The binder covers a patch of strands and loops, edged by a helix, on NADPH-dependent 7-cyano-7-deazaguanine reductase. It is a 66-residue minibinder that lays two helices across this surface. All structures here, and all verdicts on whether binding rises, falls or holds, come from computation rather than measurement.

Target: MEKKKSPYDELQEDIRKIKLPEIEVWENKYQDRDYIVVLDVPEFTCICPKTGLPDFGVIRVEYSPDKVCIELKSFKLYIVAFRDVGIFHEHLVNRIMDDIVKAAKPKWIRVEGVINPRGGIQTTVVAEYKSGSKKK

Starting design: DEEREERKRRILRDLFEQAESAFRSLQRYKEKERRGEGDRMTRLVIQSLERSMEELDEMMEEVVAQ

The predicted pose of the binder on its target:
């Protein structure tokens, strides 16, 4: 049986398995209060696993810092790495949330992905986490 | 062979459909903004849609040139 691969599919498969950069953090100096940080990613890109073609959209991260804040340069590199990653939209938004929770352990976080339409359907995915909830 | 040309046609059709869907969505978001019903996310989505149509056009040109 002969495998048929387009040059496009082969390039995407090799690239899409790259390891994601680490999200770095730094000390929150205002731990005595609650405040919100909003990170907007207006030009987000990743790869559709089914077609091998790009998906485009907006990612919005809202979080309330606890002990640390997200370091923006590392976050930008982390986000840009998804350009070569084949991932479904539901997994994408949840992966970003989980990686931030692991790195920054915020009081709460909301990640919203609004992915531009394919075939007339636009997908919006929202994932939320609040510290102190049981996760096992 | 015909496989290569069929694959090229399929990719182009997928890209055209994606661009058309983006354009229709863009019109809906721009209408929302014109009606005074948009927020910051609305503006970000408009930016993303406009950028994606540019990138899709570039990709279609690249495929055609192959």
């Amino acid at each position: 049986m002969e495998k048929k691969k387009s040059p496009y599919d082969e390039l995407q498969e090799d690239i899409r398995k790259i390891k994601l950069p680490e999200i770095e953090v730094w000390e929150n100096k205002y731990q005595d209060r609650d405040y919100i940080v909003v990170l907007d990613v207006p030009e987000f890109t990743c790869i559709c696993p089914k077609t091998g073609l790009p998906d485009f959209g907006v990612i919005r991260v809202e979080y309330s810092p606890d002990k640390v804040c997200i370091e923006l340069k590392s976050f930008k590199l982390y986000i840009v790495a998804f350009r070569d990653v084949g991932i479904f939209h539901e997994h994408l938004v949840n992966r970003i949330m989980d990686d931030i929770v692991k790195a920054a352990k915020p009081k709460w976080i909301r990640v919203e992905g609004v992915i531009n339409p394919r075939g007339g359907i636009q997908t919006t995915v929202v994932a939320e986490y609040k510290s102190g909830s049981k996760k096992k | 062979d015909e496989e290569r040309e069929e694959r090229k046609r399929r990719i182009l059709r997928d890209l055209f459909e994606q661009a058309e869907s983006a354009f229709r969505s863009l019109q809906r978001y721009k209408e929302k903004e014109r009606r005074g019903e948009g927020d910051r996310m609305t503006r970000l989505v408009i930016q993303s849609l406009e950028r994606s149509m540019e990138e899709l056009d570039e990709m279609m040109e690249e495929v055609v040139a192959q």

Binder helix 1 runs past the target's loops around L53 and P117, while helix 2 crosses the target's D40, F56, V58 and V114. Each variant makes one or more swaps in the best design so far, initially the starting design.

How does the E3Q variant bind compared with the starting design? It is predicted to bind about as well, and the swap is not kept. Neither side chain at this helix 1 position makes lasting contact with the target.

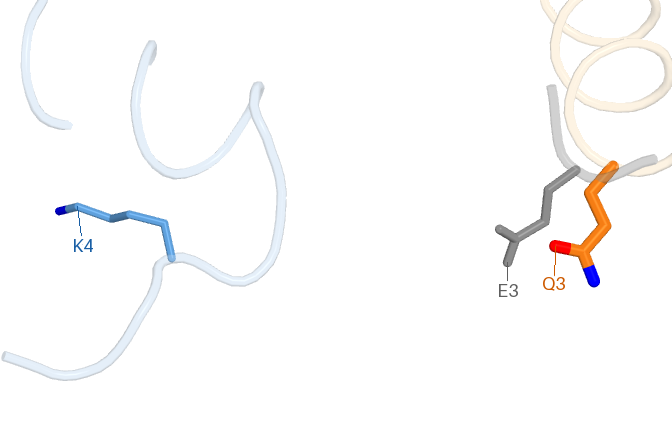
E3Q is shown with target K4, with the old side chain gray, the new one orange and the target blue. Throughout, dashed lines are the polar contacts of just the one model drawn; a bond that most other predictions lack is treated as absent in the text.

Following D14S, how does the binder compare? Predicted binding is comparable, so D14 stays. The aspartate rests against target L53, which serine only grazes, suggesting that this contact contributes little.

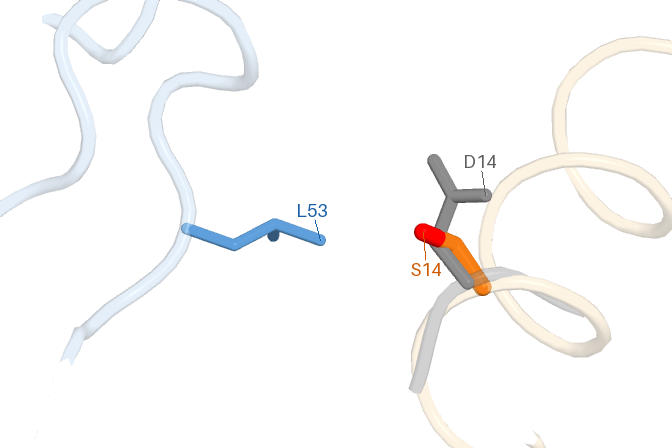
D14S is shown with target L53.

Does Y29T+L44R+V45Y bind more tightly or more loosely? Far more loosely, by prediction, and it is dropped. Binder Y29 hydrogen-bonds to target Q122, L44 lies against target D40 and V58, and V45 against target V114. The variant cannot be placed reliably. Charge and bulk may suit those valines poorly, but no single swap can be blamed.

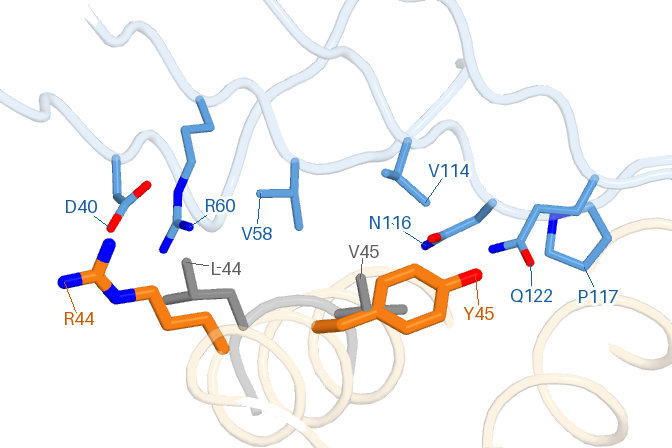
L44R+V45Y is laid onto the earlier design's pose, with target D40, V58 and V114.

Is S48A a help, a hindrance or neither? A predicted hindrance, so serine stays. From helix 2, it hydrogen-bonds to the target's G57 backbone and to N116. The variant's placement is uncertain, but losing the hydroxyl is a plausible cause.

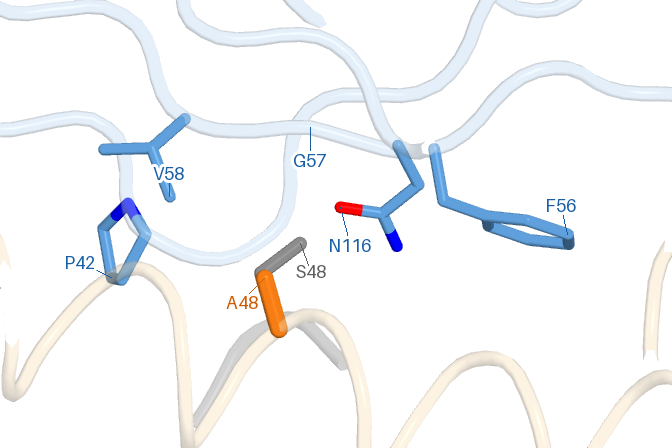
S48A is shown with target G57 and N116.

Would S21D+M53L bind less well? No, it is predicted to bind better, and becomes the best design so far. Like serine, binder D21 touches target P117 and hydrogen-bonds to the G120 backbone, but it also bonds to the G119 backbone. Carboxylates suit the backbone NH groups of such loops. Binder position 53 makes no steady contact before or after, so S21D is the likelier contributor, though it is not tested alone.

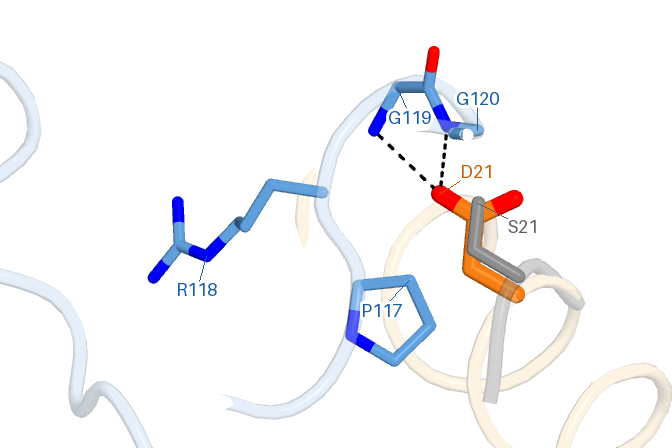
S21D is shown with the target loop from P117 to G120.

How does D21A+L44Y+S48E bind relative to this new design? Much more weakly in the prediction, so it is discarded. Alanine loses the bonds to the target's glycine loop, and glutamate loses those to target G57 and N116, while tyrosine keeps leucine's neighbours. The missing hydrogen bonds may explain the drop.

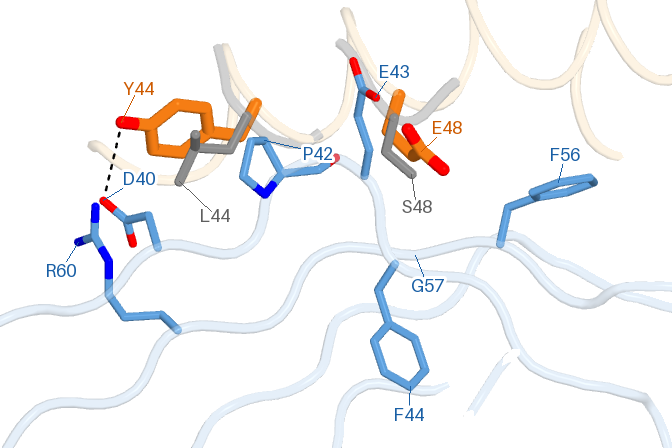
L44Y+S48E is shown with target D40, P42, F56 and G57.

After M41F+L44I, how does binding compare? It is computed to be far worse, and neither swap stays. Binder M41 lies over target V58, R60 and V114, and L44 over target D40, P42 and V58. No dependable arrangement emerges for the variant. Both replacements are hydrophobic, so shape may be the problem.

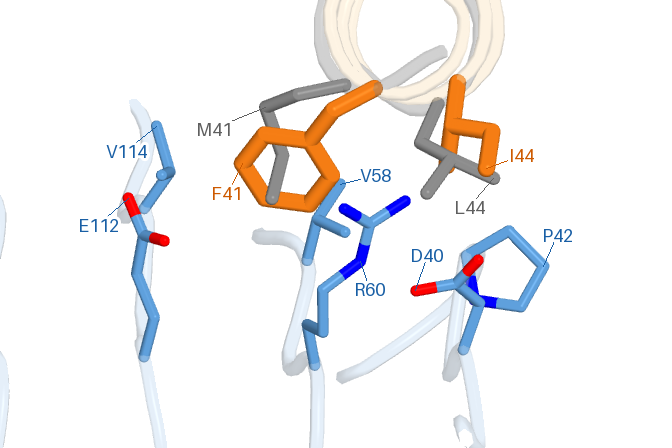
M41F+L44I is shown with target P42, V58, R60 and V114.

Does R51N+S52R tighten or loosen binding? It is predicted to loosen it greatly, and is set aside. Binder R51 leans on target E43, while S52 meets target F56 and hydrogen-bonds to N116. The new contacts are uncertain, but arginine may be too large for serine's space.

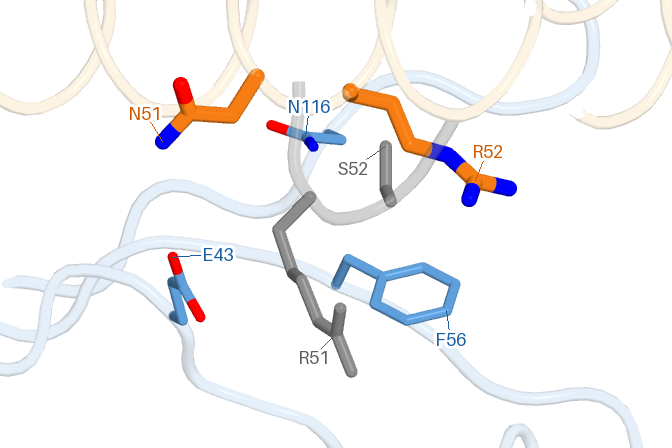
R51N+S52R is shown with target E43, F56 and N116.

Does L56I help, hinder or do neither? Neither, according to the prediction, so leucine remains. Both side chains sit against target F56, whose ring seems content with either hydrophobic shape.

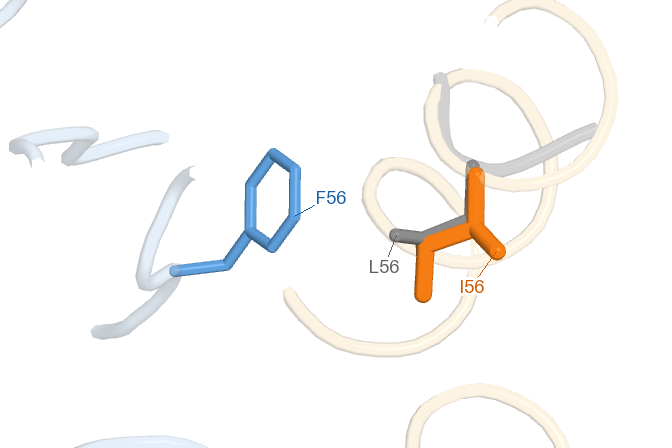
L56I is shown with target F56.

Would L15M+M41K+E55Y weaken binding? Yes, severely in the model, and it is dropped. Binder L15 touches target L53, M41 covers the strands, and E55 meets target F56 and forms a salt bridge with R83. The variant has no trustworthy placement. Lysine near target R60 could be repelled, and tyrosine cannot supply the salt bridge.

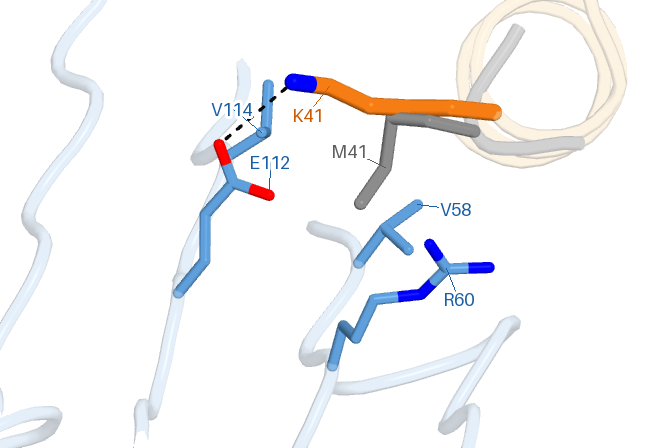
M41K is shown with target V58, R60, E112 and V114.

How does D21T+L44I+S48W bind compared with the best design so far? It is expected to bind far more weakly, and is not kept. The swaps replace two binder residues that bond to target backbone, plus the leucine over target V58. Its contacts cannot be read confidently, though tryptophan probably lacks room against target G57.

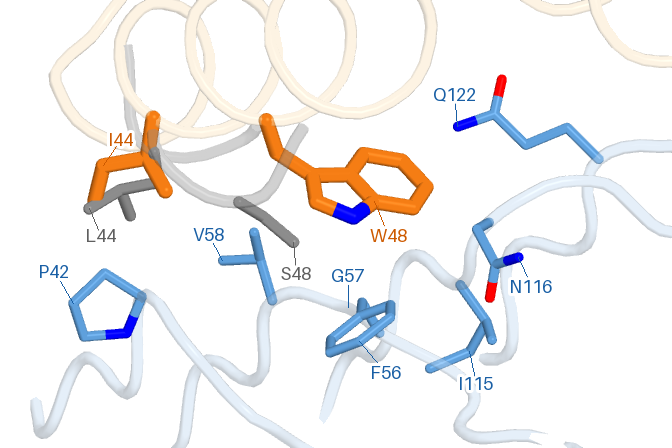
L44I+S48W is shown with target P42, G57, V58 and N116.

Following L15T+S52L, how does the binder fare? Far worse, by prediction, so both swaps go. The model settles on no reliable fit. Threonine may cover target L53 less well than leucine does, and enlarging binder position 52 may again crowd target F56 and N116.

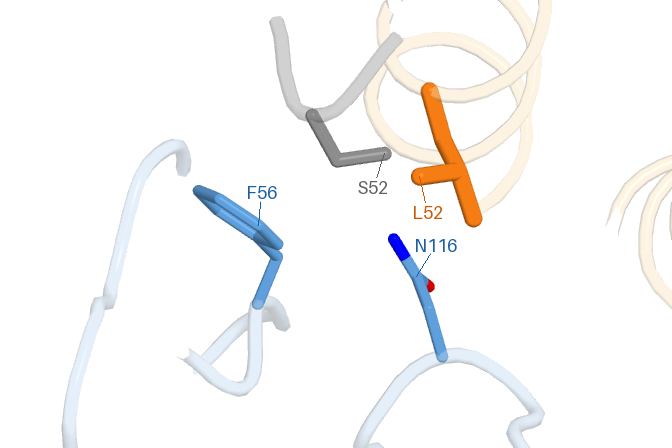
S52L is shown with target F56 and N116.

Is Q18N+Q47T+L49H a tighter or a looser binder? A looser one, as modelled, and it is left behind. Binder Q18 hydrogen-bonds to the target's P54 backbone and R118, and Q47 to target E43. Their shorter replacements lose these bonds, apparently for lack of reach. Binder H49 keeps leucine's contact with target N116 and adds a hydrogen bond, which seems not to compensate.

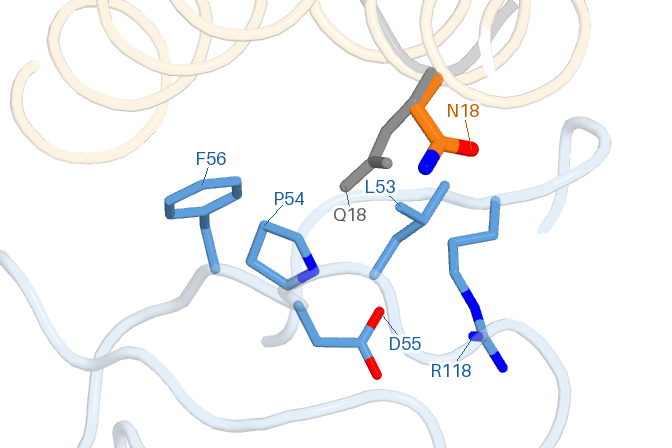
Q18N is shown with target L53, P54 and R118.

What is the verdict on D21M: help, hindrance or neither? A large predicted hindrance, so aspartate stays. Methionine only brushes the target loop and loses the backbone bonds to G119 and G120. This lone swap supports the idea that the loop needs a polar partner.

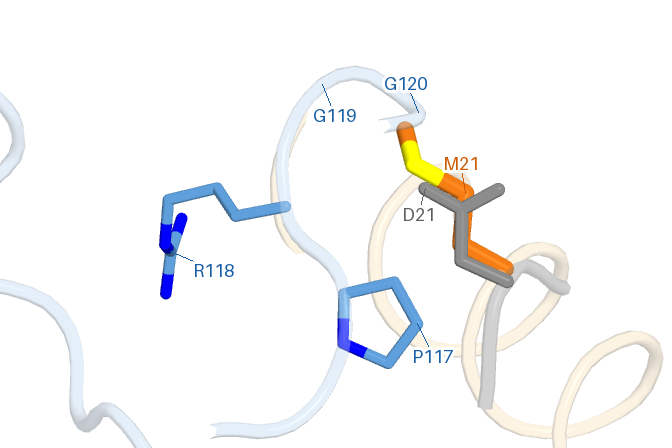
D21M is shown with target P117, G119 and G120.

Would R51F bind less well? No, it is predicted to bind far better, and becomes the best design so far. Phenylalanine keeps arginine's contact with target E43 and also reaches target F56. Pairing the aromatic rings plausibly buries more nonpolar surface. Binder S48 gains a bond to the target's P42 backbone, although binder Q18, D21 and S52 give up some hydrogen bonding.

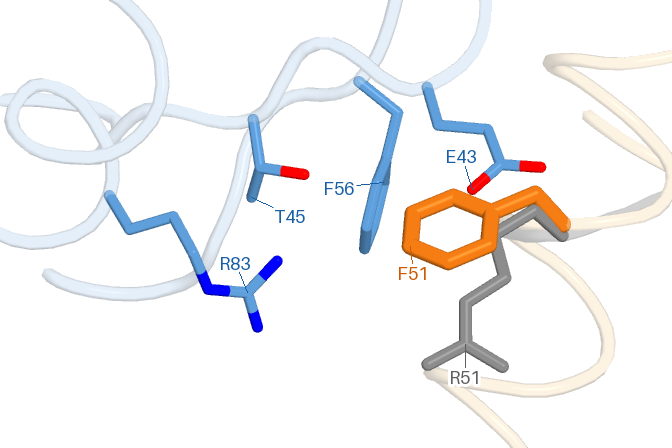
R51F is shown with target E43, T45, F56 and R83.

How does S48N bind relative to that design? More weakly, by prediction, and serine is retained. Asparagine keeps the same hydrogen-bond partners and additionally presses on target F56 and V58, while binder E55 loses its salt bridge to target R83. The contacts give no clear explanation, though the site may favor a smaller residue.

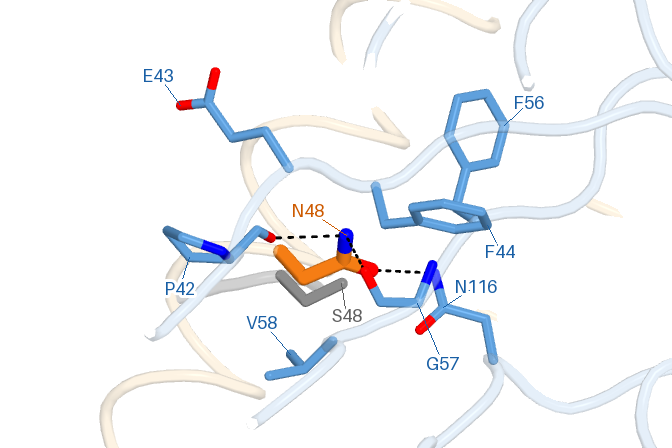
S48N is shown with target P42, F56, G57 and N116.

With L49F, how does binding compare? It is computed to be worse, so leucine stays. The ring keeps the contact with target N116 and extends to P117, which binder D21 stops touching. The added bulk may disturb the fit along that loop.

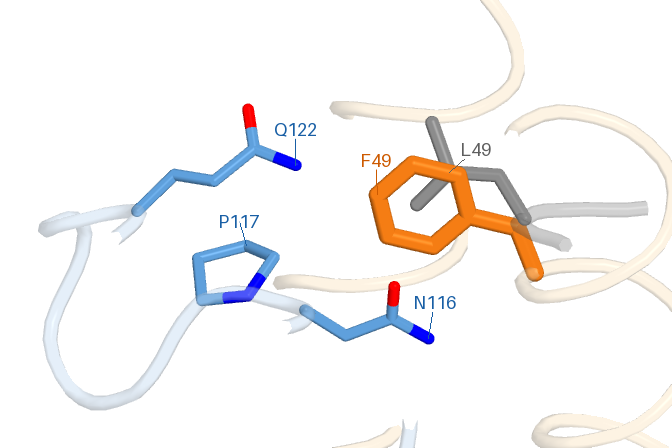
L49F is shown with target N116, P117 and Q122.

Does D14E+A22N+S52A bind more tightly or more loosely? More tightly in the prediction, making it the best design so far. Binder N22 hydrogen-bonds to target N116, where alanine had no steady contact. Binder A52 still meets target F56, and the serine it replaces had already lost its bond to N116. Binder E14 merely skims target T51 and L53. The new bond may help, but the swaps are not tested separately.

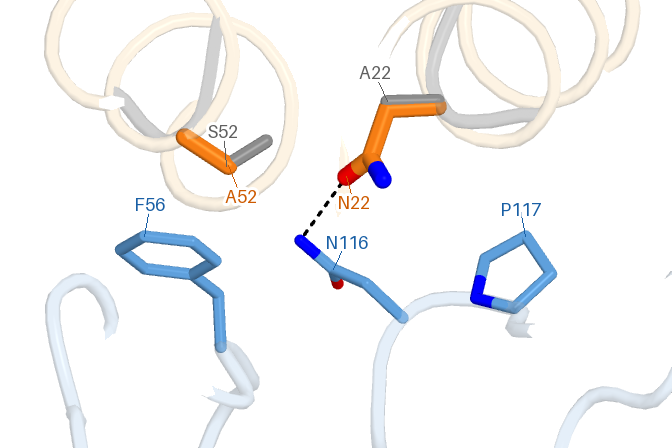
A22N+S52A is shown with target F56, N116 and P117.

Is L15R+S25Y a help, a hindrance or neither? A large hindrance, as predicted, and it is not kept. Arginine still touches target L53. Tyrosine keeps serine's contact with target P117, reaches Q122 and bonds to the G120 backbone, but binder N22 loses its bond to target N116. That loss, or charge beside the nonpolar L53, may outweigh the added contacts.

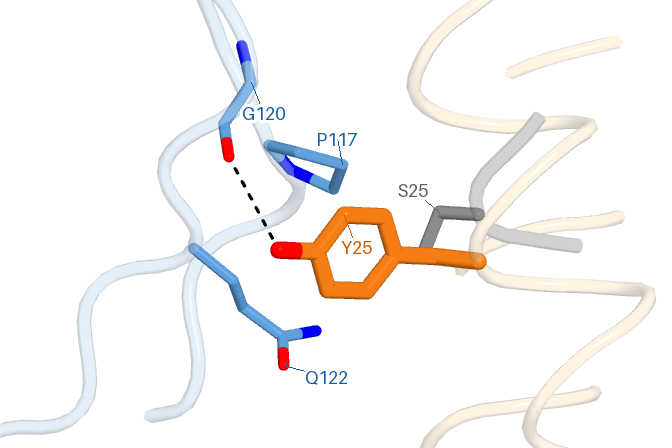
S25Y is shown with target P117, G120 and Q122.

The overall best design carries D14E+S21D+A22N+R51F+S52A+M53L. It is predicted to bind far better than the start, with a confidently modelled interface.

Final design: DEEREERKRRILRELFEQAEDNFRSLQRYKEKERRGEGDRMTRLVIQSLEFALEELDEMMEEVVAQ

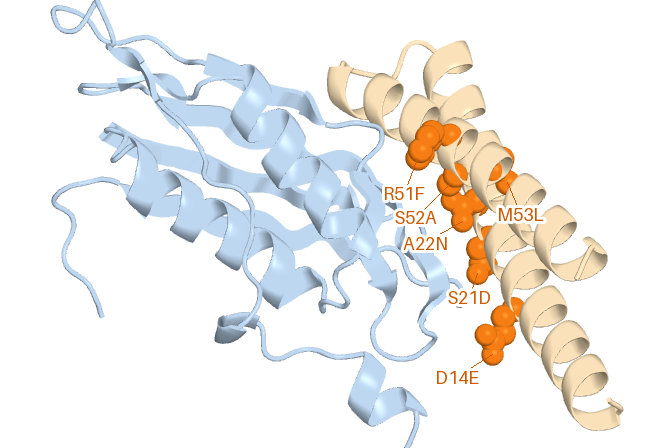
The final complex shows the target in pale blue and the binder in pale orange, with changed side chains as orange spheres.

For this target, the predictions favor nonpolar company around target F56: an aromatic ring at binder position 51, a small residue at 52, and leucine or isoleucine at 56. They also favor keeping binder M41, L44 and V45 over the strands and L15 against target L53, although these positions are changed only in combinations.

Polar partners appear to need the proper size. The favored binder has serine at 48 for the target's P42 and G57 backbone and N116, aspartate at 21 for the glycine loop, and, less certainly, asparagine at 22 for target N116 and glutamines at 18 and 47 for their reach.

The predictions disfavor nonpolar residues at binder position 21, removing the hydroxyl or adding bulk at 48, and phenylalanine at 49. Variants with large residues at 25 or 52, or positive charge at 15, 41 or 44, also fare poorly, though always alongside other swaps. A side chain that touches more of this surface is not necessarily predicted to bind it better.